# Designing a minibinder against a tail tube protein

The target was the tail tube protein of a Planctomycetota bacterium, or possibly one domain of it: MAINANGKFQNVKASLEKYIGDNLVITEGLTMDFEGKPFEGTGMAEWIEERILGSGSRDFHRQVSSSATGQTTQIILNMNIFVNPDKTTKTNRHYEIRDIVADYFKIGTQIALYDFSNNDWATSLQEMEVREIITDRPIPDLDFLMYSFTVGIAWLESW

The starting binder was: GLVSKKEFRKIFLKWLNEQIKKGKLKERDDNQLKDFLKFLSEKSGIDYIKEFEKALDPNSEFYEHYQIFKKNMDFFFERFH

Backbone model:
Amino acid sequence: MAINANGKFQNVKASLEKYIGDNLVITEGLTMDFEGKPFEGTGMAEWIEERILGSGSRDFHRQVSSSATGQTTQIILNMNIFVNPDKTTKTNRHYEIRDIVADYFKIGTQIALYDFSNNDWATSLQEMEVREIITDRPIPDLDFLMYSFTVGIAWLESW
Amino acid sequence: GLVSKKEFRKIFLKWLNEQIKKGKLKERDDNQLKDFLKFLSEKSGIDYIKEFEKALDPNSEFYEHYQIFKKNMDFFFERFH
């Protein structure tokens, strides 16, 4: 099954995680539990769990150029914030982290899609777009201060 | 003084992405810190090359900056290399 770089979900996942890594980890200094990698939360003061949830086409197939066919596709990016109440004096730290995350995922935010499958981080294939905020709420939990922030991100999938 | 931790992180990210675009981060290399400090010095106007030897003093302001550099380089090579 040969799908061009704009249709490879590995590129979408890697590009979203590069955006998160650049902004939430490197710039903001937050700890990430990325999907697909073992993570040990024991002893950690705070972290964000990232999970990519599947999505389907939002539109019917359309001719997108003289040589390409595609569709607008959305993926669901779920980010769950965990704060250990025993390692902070703040009762609102999960809200503070939510505010940081939300600044990077406002509706209309554009995120570069790279061809990770060819290890090309230099050229953006297109800009994916944050189209909606699906979840934005604290989560009751016995052990942690928790907040869930989930966005729908769309791009033009082509083949 | 030194730049803020947040400014340090922003300049680091700019340097890191320039290195990636140039294809220079194939493996961890002891000279990468010195190259970054040169870039940081030019962007900030502060002589960070003089601060290099303070990286071993856990009480120095530069020690915290060095730990940020080390942690972010470890993160990059672990996650995106």
């Amino acid at each position: 099954m040969a799908i061009n770089a704009n249709g490879k979900f590995q590129n979408v996942k890697a590009s979203l995680e590069k955006y998160i890594g650049d902004n939430l980890v490197i710039t903001e200094g937050l700890t990430m539990d990325f999907e697909g990698k073992p993570f040990e939360g024991t002893g950690m003061a705070e972290w964000i769990e990232e999970r990519i949830l599947g999505s389907g086409s939002r539109d019917f197939h359309r001719q997108v150029s003289s040589s390409a066919t595609g569709q607008t596709t959305q993926i669901i990016l779920n980010m769950n914030i965990f704060v250990n109440p025993d390692k902070t004096t703040k009762t609102n730290r999960h809200y503070e982290i939510r505010d940081i995350v939300a600044d990077y995922f406002k509706i209309g935010t554009q995120i570069a899609l790279y061809d990770f499958s060819n290890n090309d981080w230099a050229t953006s294939l297109q800009e994916m777009e944050v189209r909606e905020i699906i979840t934005d709420r604290p989560i009751p939990d016995l052990d942690f201060l928790m907040y869930s922030f989930t966005v729908g991100i769309a791009w033009l999938e082509s083949w | 003084g030194l730049v803020s931790k947040k400014e340090f992180r922003k300049i680091f990210l700019k340097w890191l992405n320039e290195q990636i675009k140039k294809g220079k981060l194939k493996e961890r290399d002891d000279n990468q810190l010195k190259d970054f400090l040169k870039f940081l010095s030019e962007k900030s106007g502060i002589d960070y090359i003089k601060e290099f030897e303070k990286a071993l003093d856990p009480n120095s302001e530069f020690y915290e900056h060095y730990q940020i550099f080390k942690k972010n380089m470890d993160f990059f090579f672990e996650r995106f290399h």

All structures and binding outcomes described here were computed rather than measured.

Step 1. Alanine in place of Arg9, in the binder's first helix, seemed to hurt predicted binding. The arginine had hydrogen-bonded to the backbone of target Val25 and Ile26 and lain against Ile26 and Thr27. Alanine, with no side-chain donor, kept only the Thr27 contact, and binder Glu78 also lost its salt bridge to target Lys37. The starting design remained the running best.

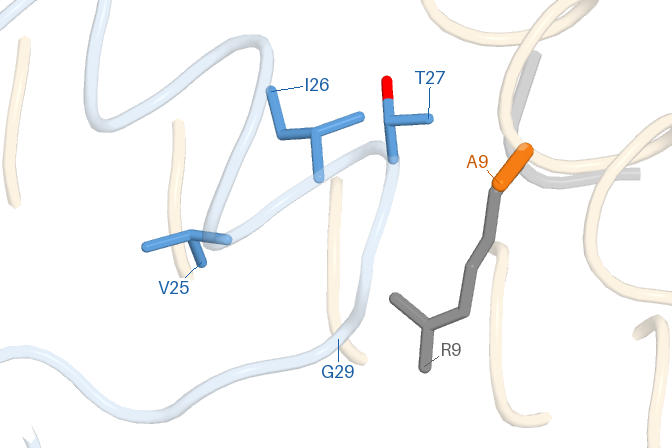
Alanine (orange) in place of Arg9 (gray), with target Val25, Ile26 and Thr27 in blue. Dashes in these pictures mark polar contacts in a single prediction; some don't hold up in repeat predictions, and the text doesn't count them.

Step 2. Binding was evaluated for glutamate in place of Leu56, which was predicted to help. Neither residue at this loop position made steady contact with the target, and the salt bridge from binder Glu78 to target Lys37 disappeared, so the contacts did not explain the gain. This variant became the running best.

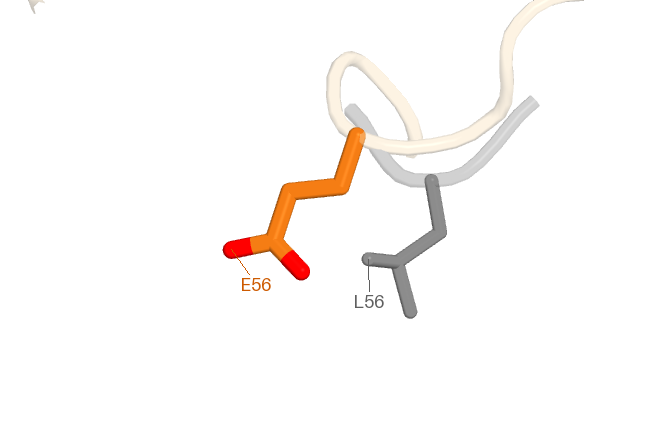
Glutamate in place of Leu56, with no target residue nearby.

Step 3. Tyrosine in place of Lys6, lysine in place of Leu13, methionine in place of Lys21 and asparagine in place of Arg79 together probably meant a large loss in predicted affinity. Lys6 and Arg79 had formed salt bridges with target Glu28 and Glu17, Leu13 had rested on target Asp22 and Ile26, and Lys21 on target Ala122. The variant could not be placed reliably on the target and was discarded, with no single substitution identifiable as the cause.

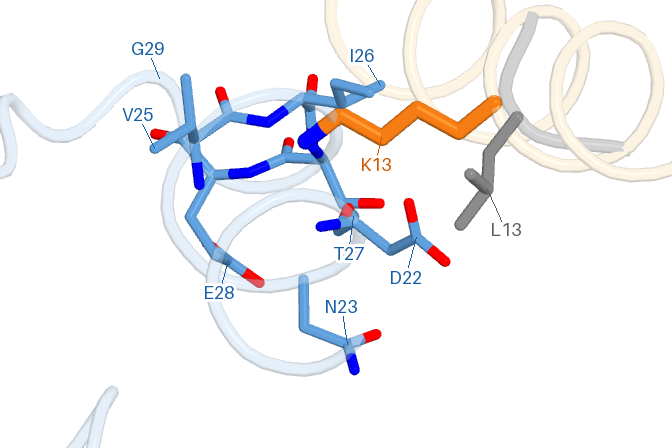
Lysine in place of Leu13, overlaid on the earlier pose near target Asp22 and Ile26.

Step 4. Judged against the running best, leucine in place of Phe75 conferred diminished predicted binding and was set aside. From the fourth helix, the aromatic ring had covered target Gly21, Val25, Ile26 and Phe34. The smaller leucine reached only Val25 and Phe34, suggesting that less nonpolar surface was buried.

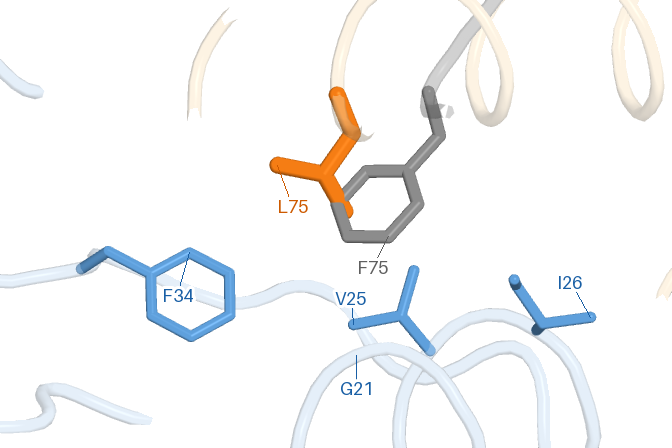
Leucine in place of Phe75, with target Gly21, Val25, Ile26 and Phe34.

Step 5. Proline in place of Asp30 seemed not to matter for predicted binding. This position in the second helix had no lasting contact with the target before or after, and the running best stayed as it was.

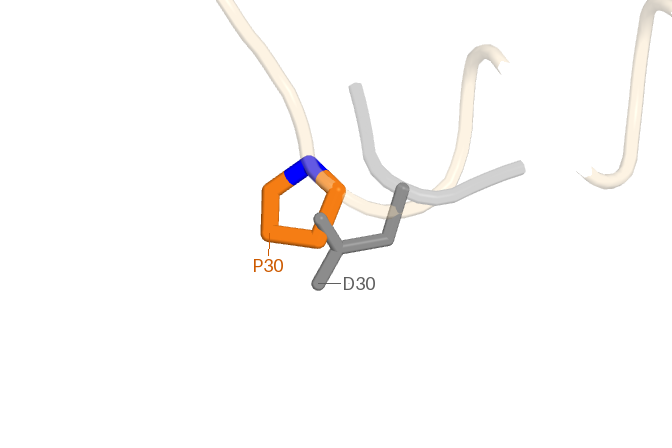
Proline in place of Asp30, with no target residue in range.

Step 6. Binding was evaluated for alanine in place of Lys21, which was predicted neither to help nor to hurt. The first-helix lysine had leaned on target Ala122, which alanine only grazed, so that contact apparently contributed little. Lysine was retained.

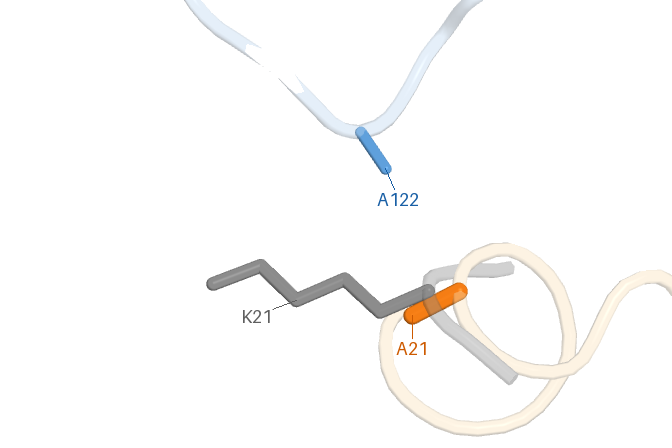
Alanine in place of Lys21, beside target Ala122.

Step 7. Proline in place of Asp30, leucine in place of Phe75, tryptophan in place of Phe76 and asparagine in place of Arg79 probably brought a gain in predicted affinity, and all four entered the running best. Phe76 had scarcely reached target Trp121, whereas the larger tryptophan lay against both Trp121 and Lys18. Leu75 now met target Gly21, Val25 and Ile26. Asn79 gave up a salt bridge with target Glu17 but removed a positive charge near target Lys13, and binder Glu78 gained a backbone hydrogen bond to target Lys37. The tryptophan's added packing was a plausible contributor, though it was not tested alone.

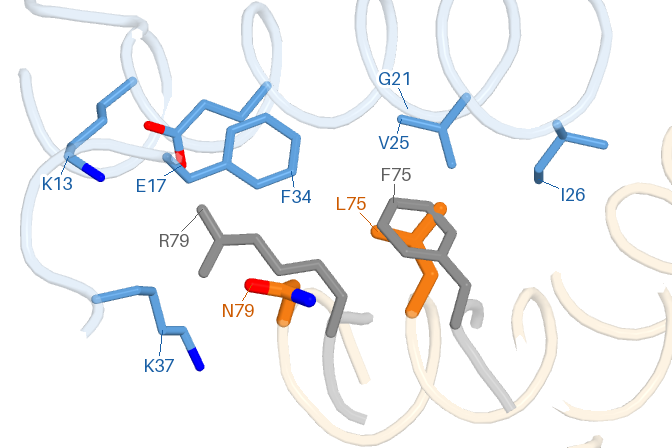
Leucine in place of Phe75 and asparagine in place of Arg79, with target Glu17, Val25, Ile26, Phe34 and Lys37.

Step 8. Against the new running best, methionine in place of Asn72 conferred weaker predicted binding and was dropped. The fourth-helix asparagine had touched target Ile26, and methionine kept that contact while adding Val25. The contacts therefore did not account for the loss.

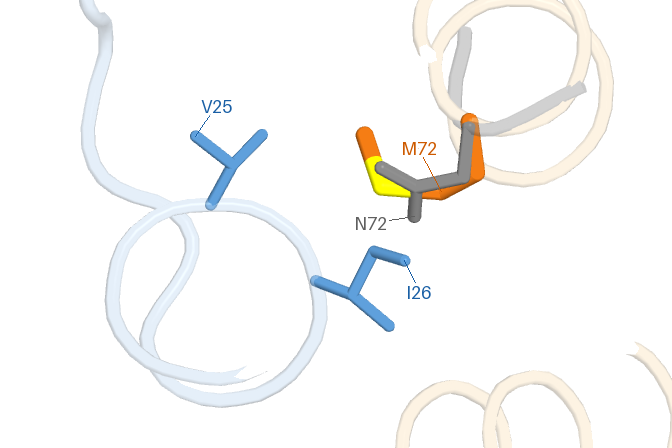
Methionine in place of Asn72, with target Val25 and Ile26.

Step 9. Lysine in place of Arg9 seemed to hurt predicted binding severely, and arginine stayed. Like alanine, lysine touched target Thr27 but lost the packing against Ile26 and the hydrogen bonds to the Val25 and Ile26 backbone. Both results suggested that the site depended on arginine's flat guanidinium group, with its several donors, and that positive charge was insufficient.

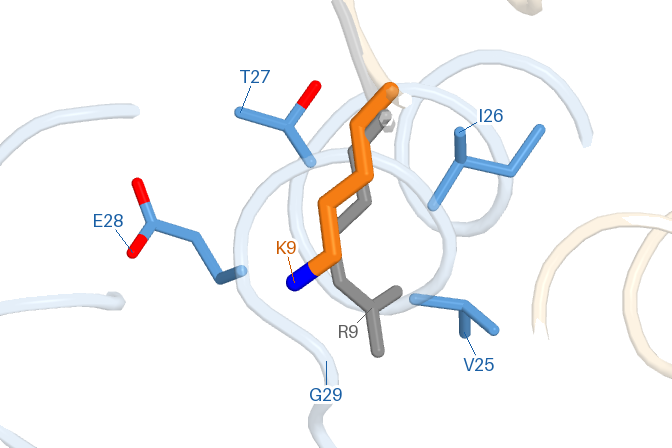
Lysine in place of Arg9, with target Val25, Ile26 and Thr27.

Step 10. Binding was evaluated for aspartate in place of Asn17, leucine in place of Asn72, tyrosine in place of Trp76 and glutamine in place of His81, which together were predicted to hurt greatly. Asn17 had hydrogen-bonded to target Lys18, Asn72 had met target Ile26, Trp76 had covered target Lys18 and Trp121, and His81 had brushed target Asn119. No dependable model of the complex emerged to show which change mattered, and none was kept.

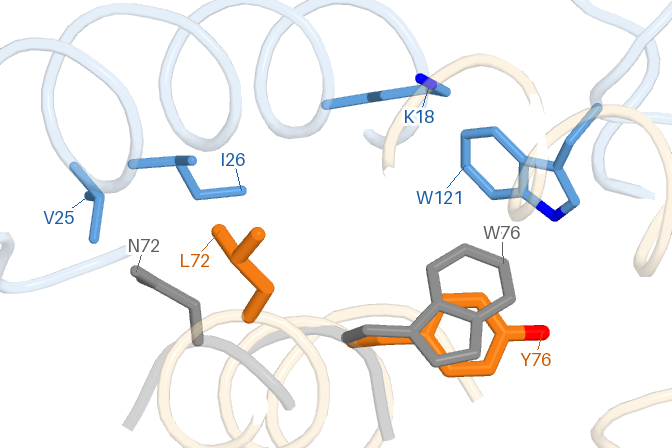
Leucine in place of Asn72 and tyrosine in place of Trp76, with target Lys18, Val25, Ile26 and Trp121.

Step 11. Lysine in place of Leu75 probably caused a large loss in predicted affinity and was rejected. Leucine had sat on the nonpolar patch of target Gly21, Val25 and Ile26. The variant's binding position was uncertain, but burying a charge on that patch would likely have been costly.

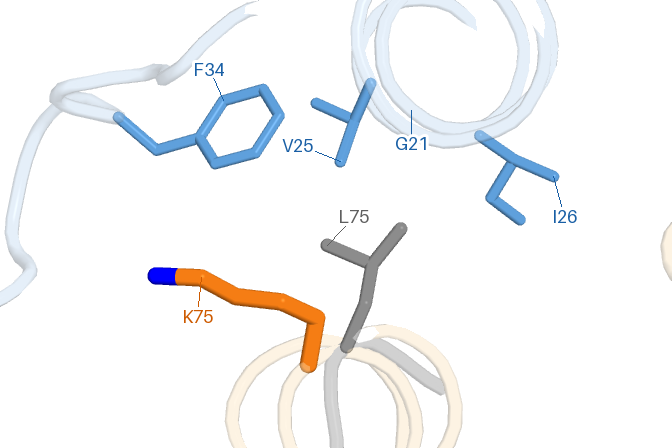
Lysine in place of Leu75, with target Gly21, Val25, Ile26 and Phe34.

Step 12. Judged against the running best, phenylalanine in place of Leu13 conferred greatly diminished predicted binding, so leucine stayed. It had fitted against target Asp22 and Ile26 from the first helix, whereas the variant found no convincing placement. The rigid ring may have been too bulky for the space.

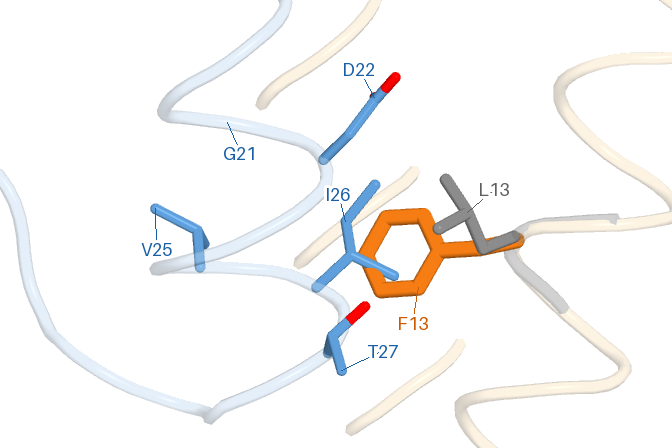
Phenylalanine in place of Leu13, overlaid on the earlier pose near target Asp22 and Ile26.

Step 13. Lysine in place of Leu13, aspartate in place of Glu64, serine in place of Glu78 and tyrosine in place of Asn79 seemed to hurt predicted binding badly and were discarded. Binder Lys13 kept leucine's contacts and added a hydrogen bond to target Asn23, while position 64 stayed out of contact. Ser78 lost the backbone hydrogen bond to target Lys37, and Tyr79 settled on target Lys18 and Trp121. A charge beside target Ile26 may have outweighed the new contacts, but its effect was not isolated.

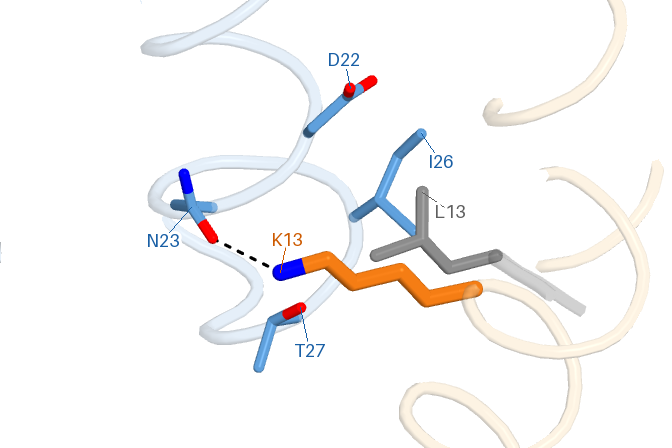
Lysine in place of Leu13, with target Asp22, Asn23, Ile26 and Thr27.

Step 14. Binding was evaluated for lysine in place of Asn79, which made no real predicted difference and was not adopted. Asparagine had only skimmed target Phe34 and Lys37. Lysine lay against Phe34 and formed a salt bridge with target Glu17, but it also approached target Lys13, and binder Glu78 lost its backbone hydrogen bond. These effects may have cancelled.

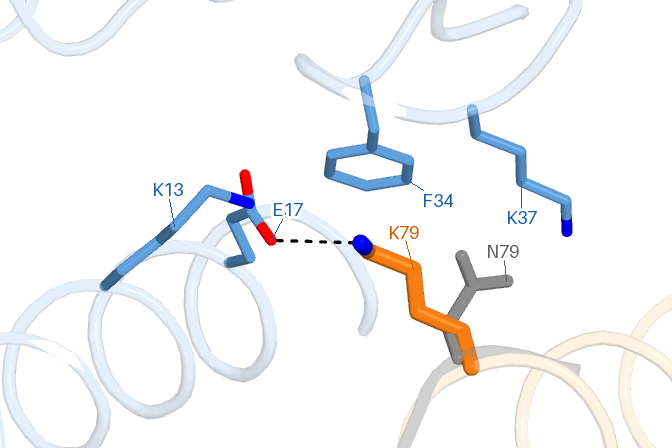
Lysine in place of Asn79, with target Lys13, Glu17, Phe34 and Lys37.

Step 15. Leucine in place of Phe12, serine in place of Lys21, arginine in place of Asn72 and arginine in place of Phe80 probably meant a steep loss in predicted affinity. Phe12 and Asn72 had both contacted target Ile26, while Lys21 had been marginal. Phe80 had nestled against target Glu17, Lys18 and Trp121, with a backbone hydrogen bond to the last. The variant had no reliable bound arrangement, perhaps owing to lost aromatic packing, and was dropped.

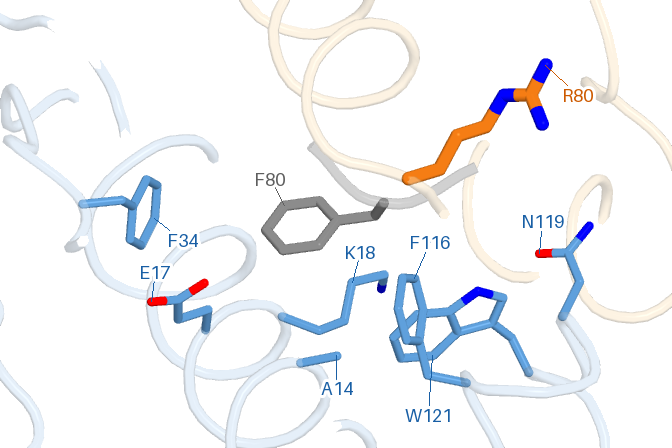
Arginine in place of Phe80, overlaid on the earlier pose near target Glu17, Lys18 and Trp121.

Step 16. Compared with the running best, arginine in place of Lys21, phenylalanine in place of Leu75, aspartate in place of Glu78 and glutamate in place of Phe80 conferred diminished predicted binding. Phe75 regained target Phe34, and Asp78 kept the backbone hydrogen bond to target Lys37. However, neither Arg21 nor Glu80 held any steady contact, and binder Trp76 lost target Lys18. Removing the ring at position 80 was a possible cause. None of the four was carried forward.

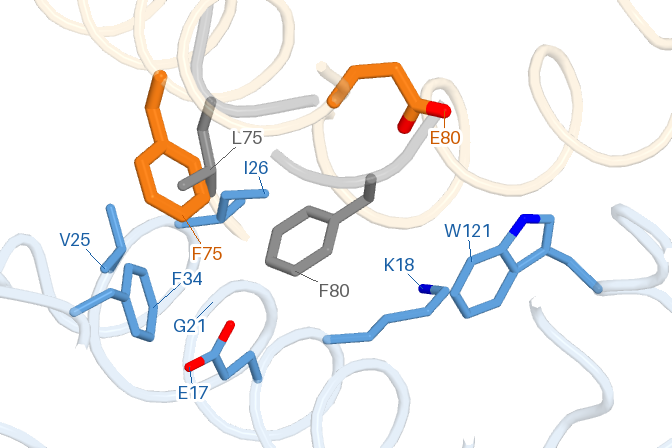
Phenylalanine in place of Leu75 and glutamate in place of Phe80, with target Glu17, Lys18, Ile26, Phe34 and Trp121.

Step 17. Arginine in place of Asn17 seemed to hurt predicted binding sharply and was rejected. The small, neutral amide on the first helix had hydrogen-bonded to target Lys18. The variant could not be positioned with confidence, possibly because a long, positive side chain crowded or repelled that lysine.

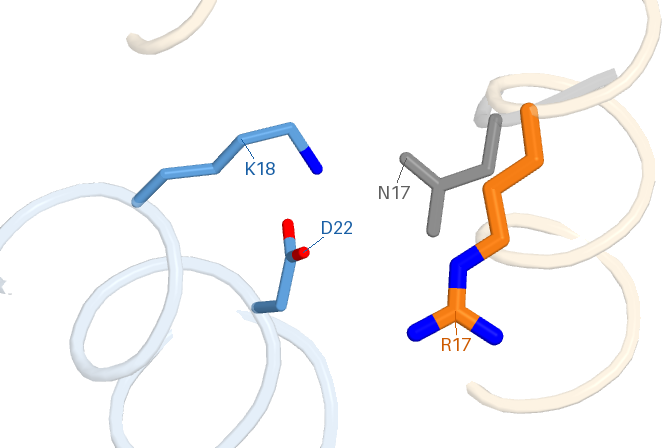
Arginine in place of Asn17, with target Lys18 and Asp22.

Step 18. Binding was evaluated for glutamate in place of Lys5, which was predicted to help and joined the running best. Neither residue at this first-helix position steadily touched the target, although binder Asn17 gained a hydrogen bond to target Asp22. Any benefit was presumably indirect, perhaps because negative charge tends to stabilize the start of a helix.

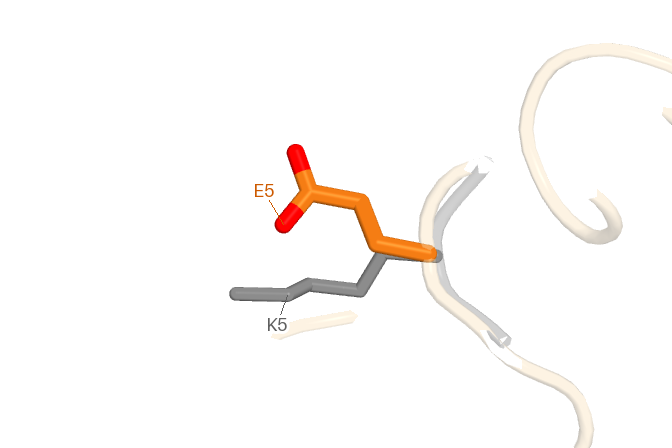
Glutamate in place of Lys5, with no target residue close by.

Step 19. Asparagine in place of Phe80 probably caused a large loss in predicted affinity and was not kept. The ring's contacts with target Glu17, Lys18 and Trp121 gave way to glancing ones with Phe116 and Trp121, and the backbone hydrogen bond vanished. Binder Leu75 also lost target Gly21 and Ile26, suggesting that Phe80 helped to seat the fourth helix.

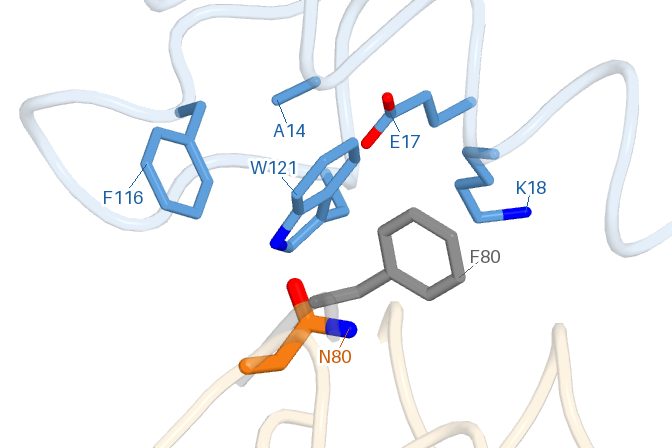
Asparagine in place of Phe80, with target Glu17, Lys18, Phe116 and Trp121.

The best design overall was the one from step 18: GLVSEKEFRKIFLKWLNEQIKKGKLKERDPNQLKDFLKFLSEKSGIDYIKEFEKAEDPNSEFYEHYQIFKKNMDLWFENFH

It carried Glu5, Pro30, Glu56, Leu75, Trp76 and Asn79. Its interface was modelled with confidence, and its predicted binding was far better than that of the starting design.

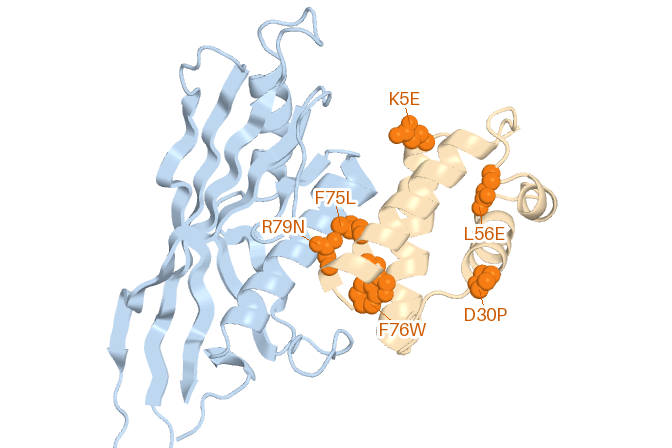
The final complex, with the target in pale blue, the binder in pale orange and side chains that differ from the start as orange spheres.

On the binder's first helix, the predictions favored arginine at position 9 to bond with the target backbone, leucine at 13 against target Ile26, and asparagine at 17 to bond with target Lys18 and Asp22. Binder Phe12 also met Ile26 but was never changed alone. On the fourth helix, they favored asparagine over methionine at 72, a nonpolar side chain at 75, and phenylalanine at 80 against target Glu17, Lys18 and Trp121. Tryptophan at 76 and leucine at 75 were favored as part of a combination, although that leucine was unfavorable alone. Binder positions 21, 30 and 79 tolerated the single substitutions tried, and glutamate was preferred at 5 and 56, outside the direct interface. The predictions argued against replacing Arg9 even with lysine, putting an aromatic ring at 13, placing positive charge at 17 or 75, and exchanging Phe80 for a polar residue.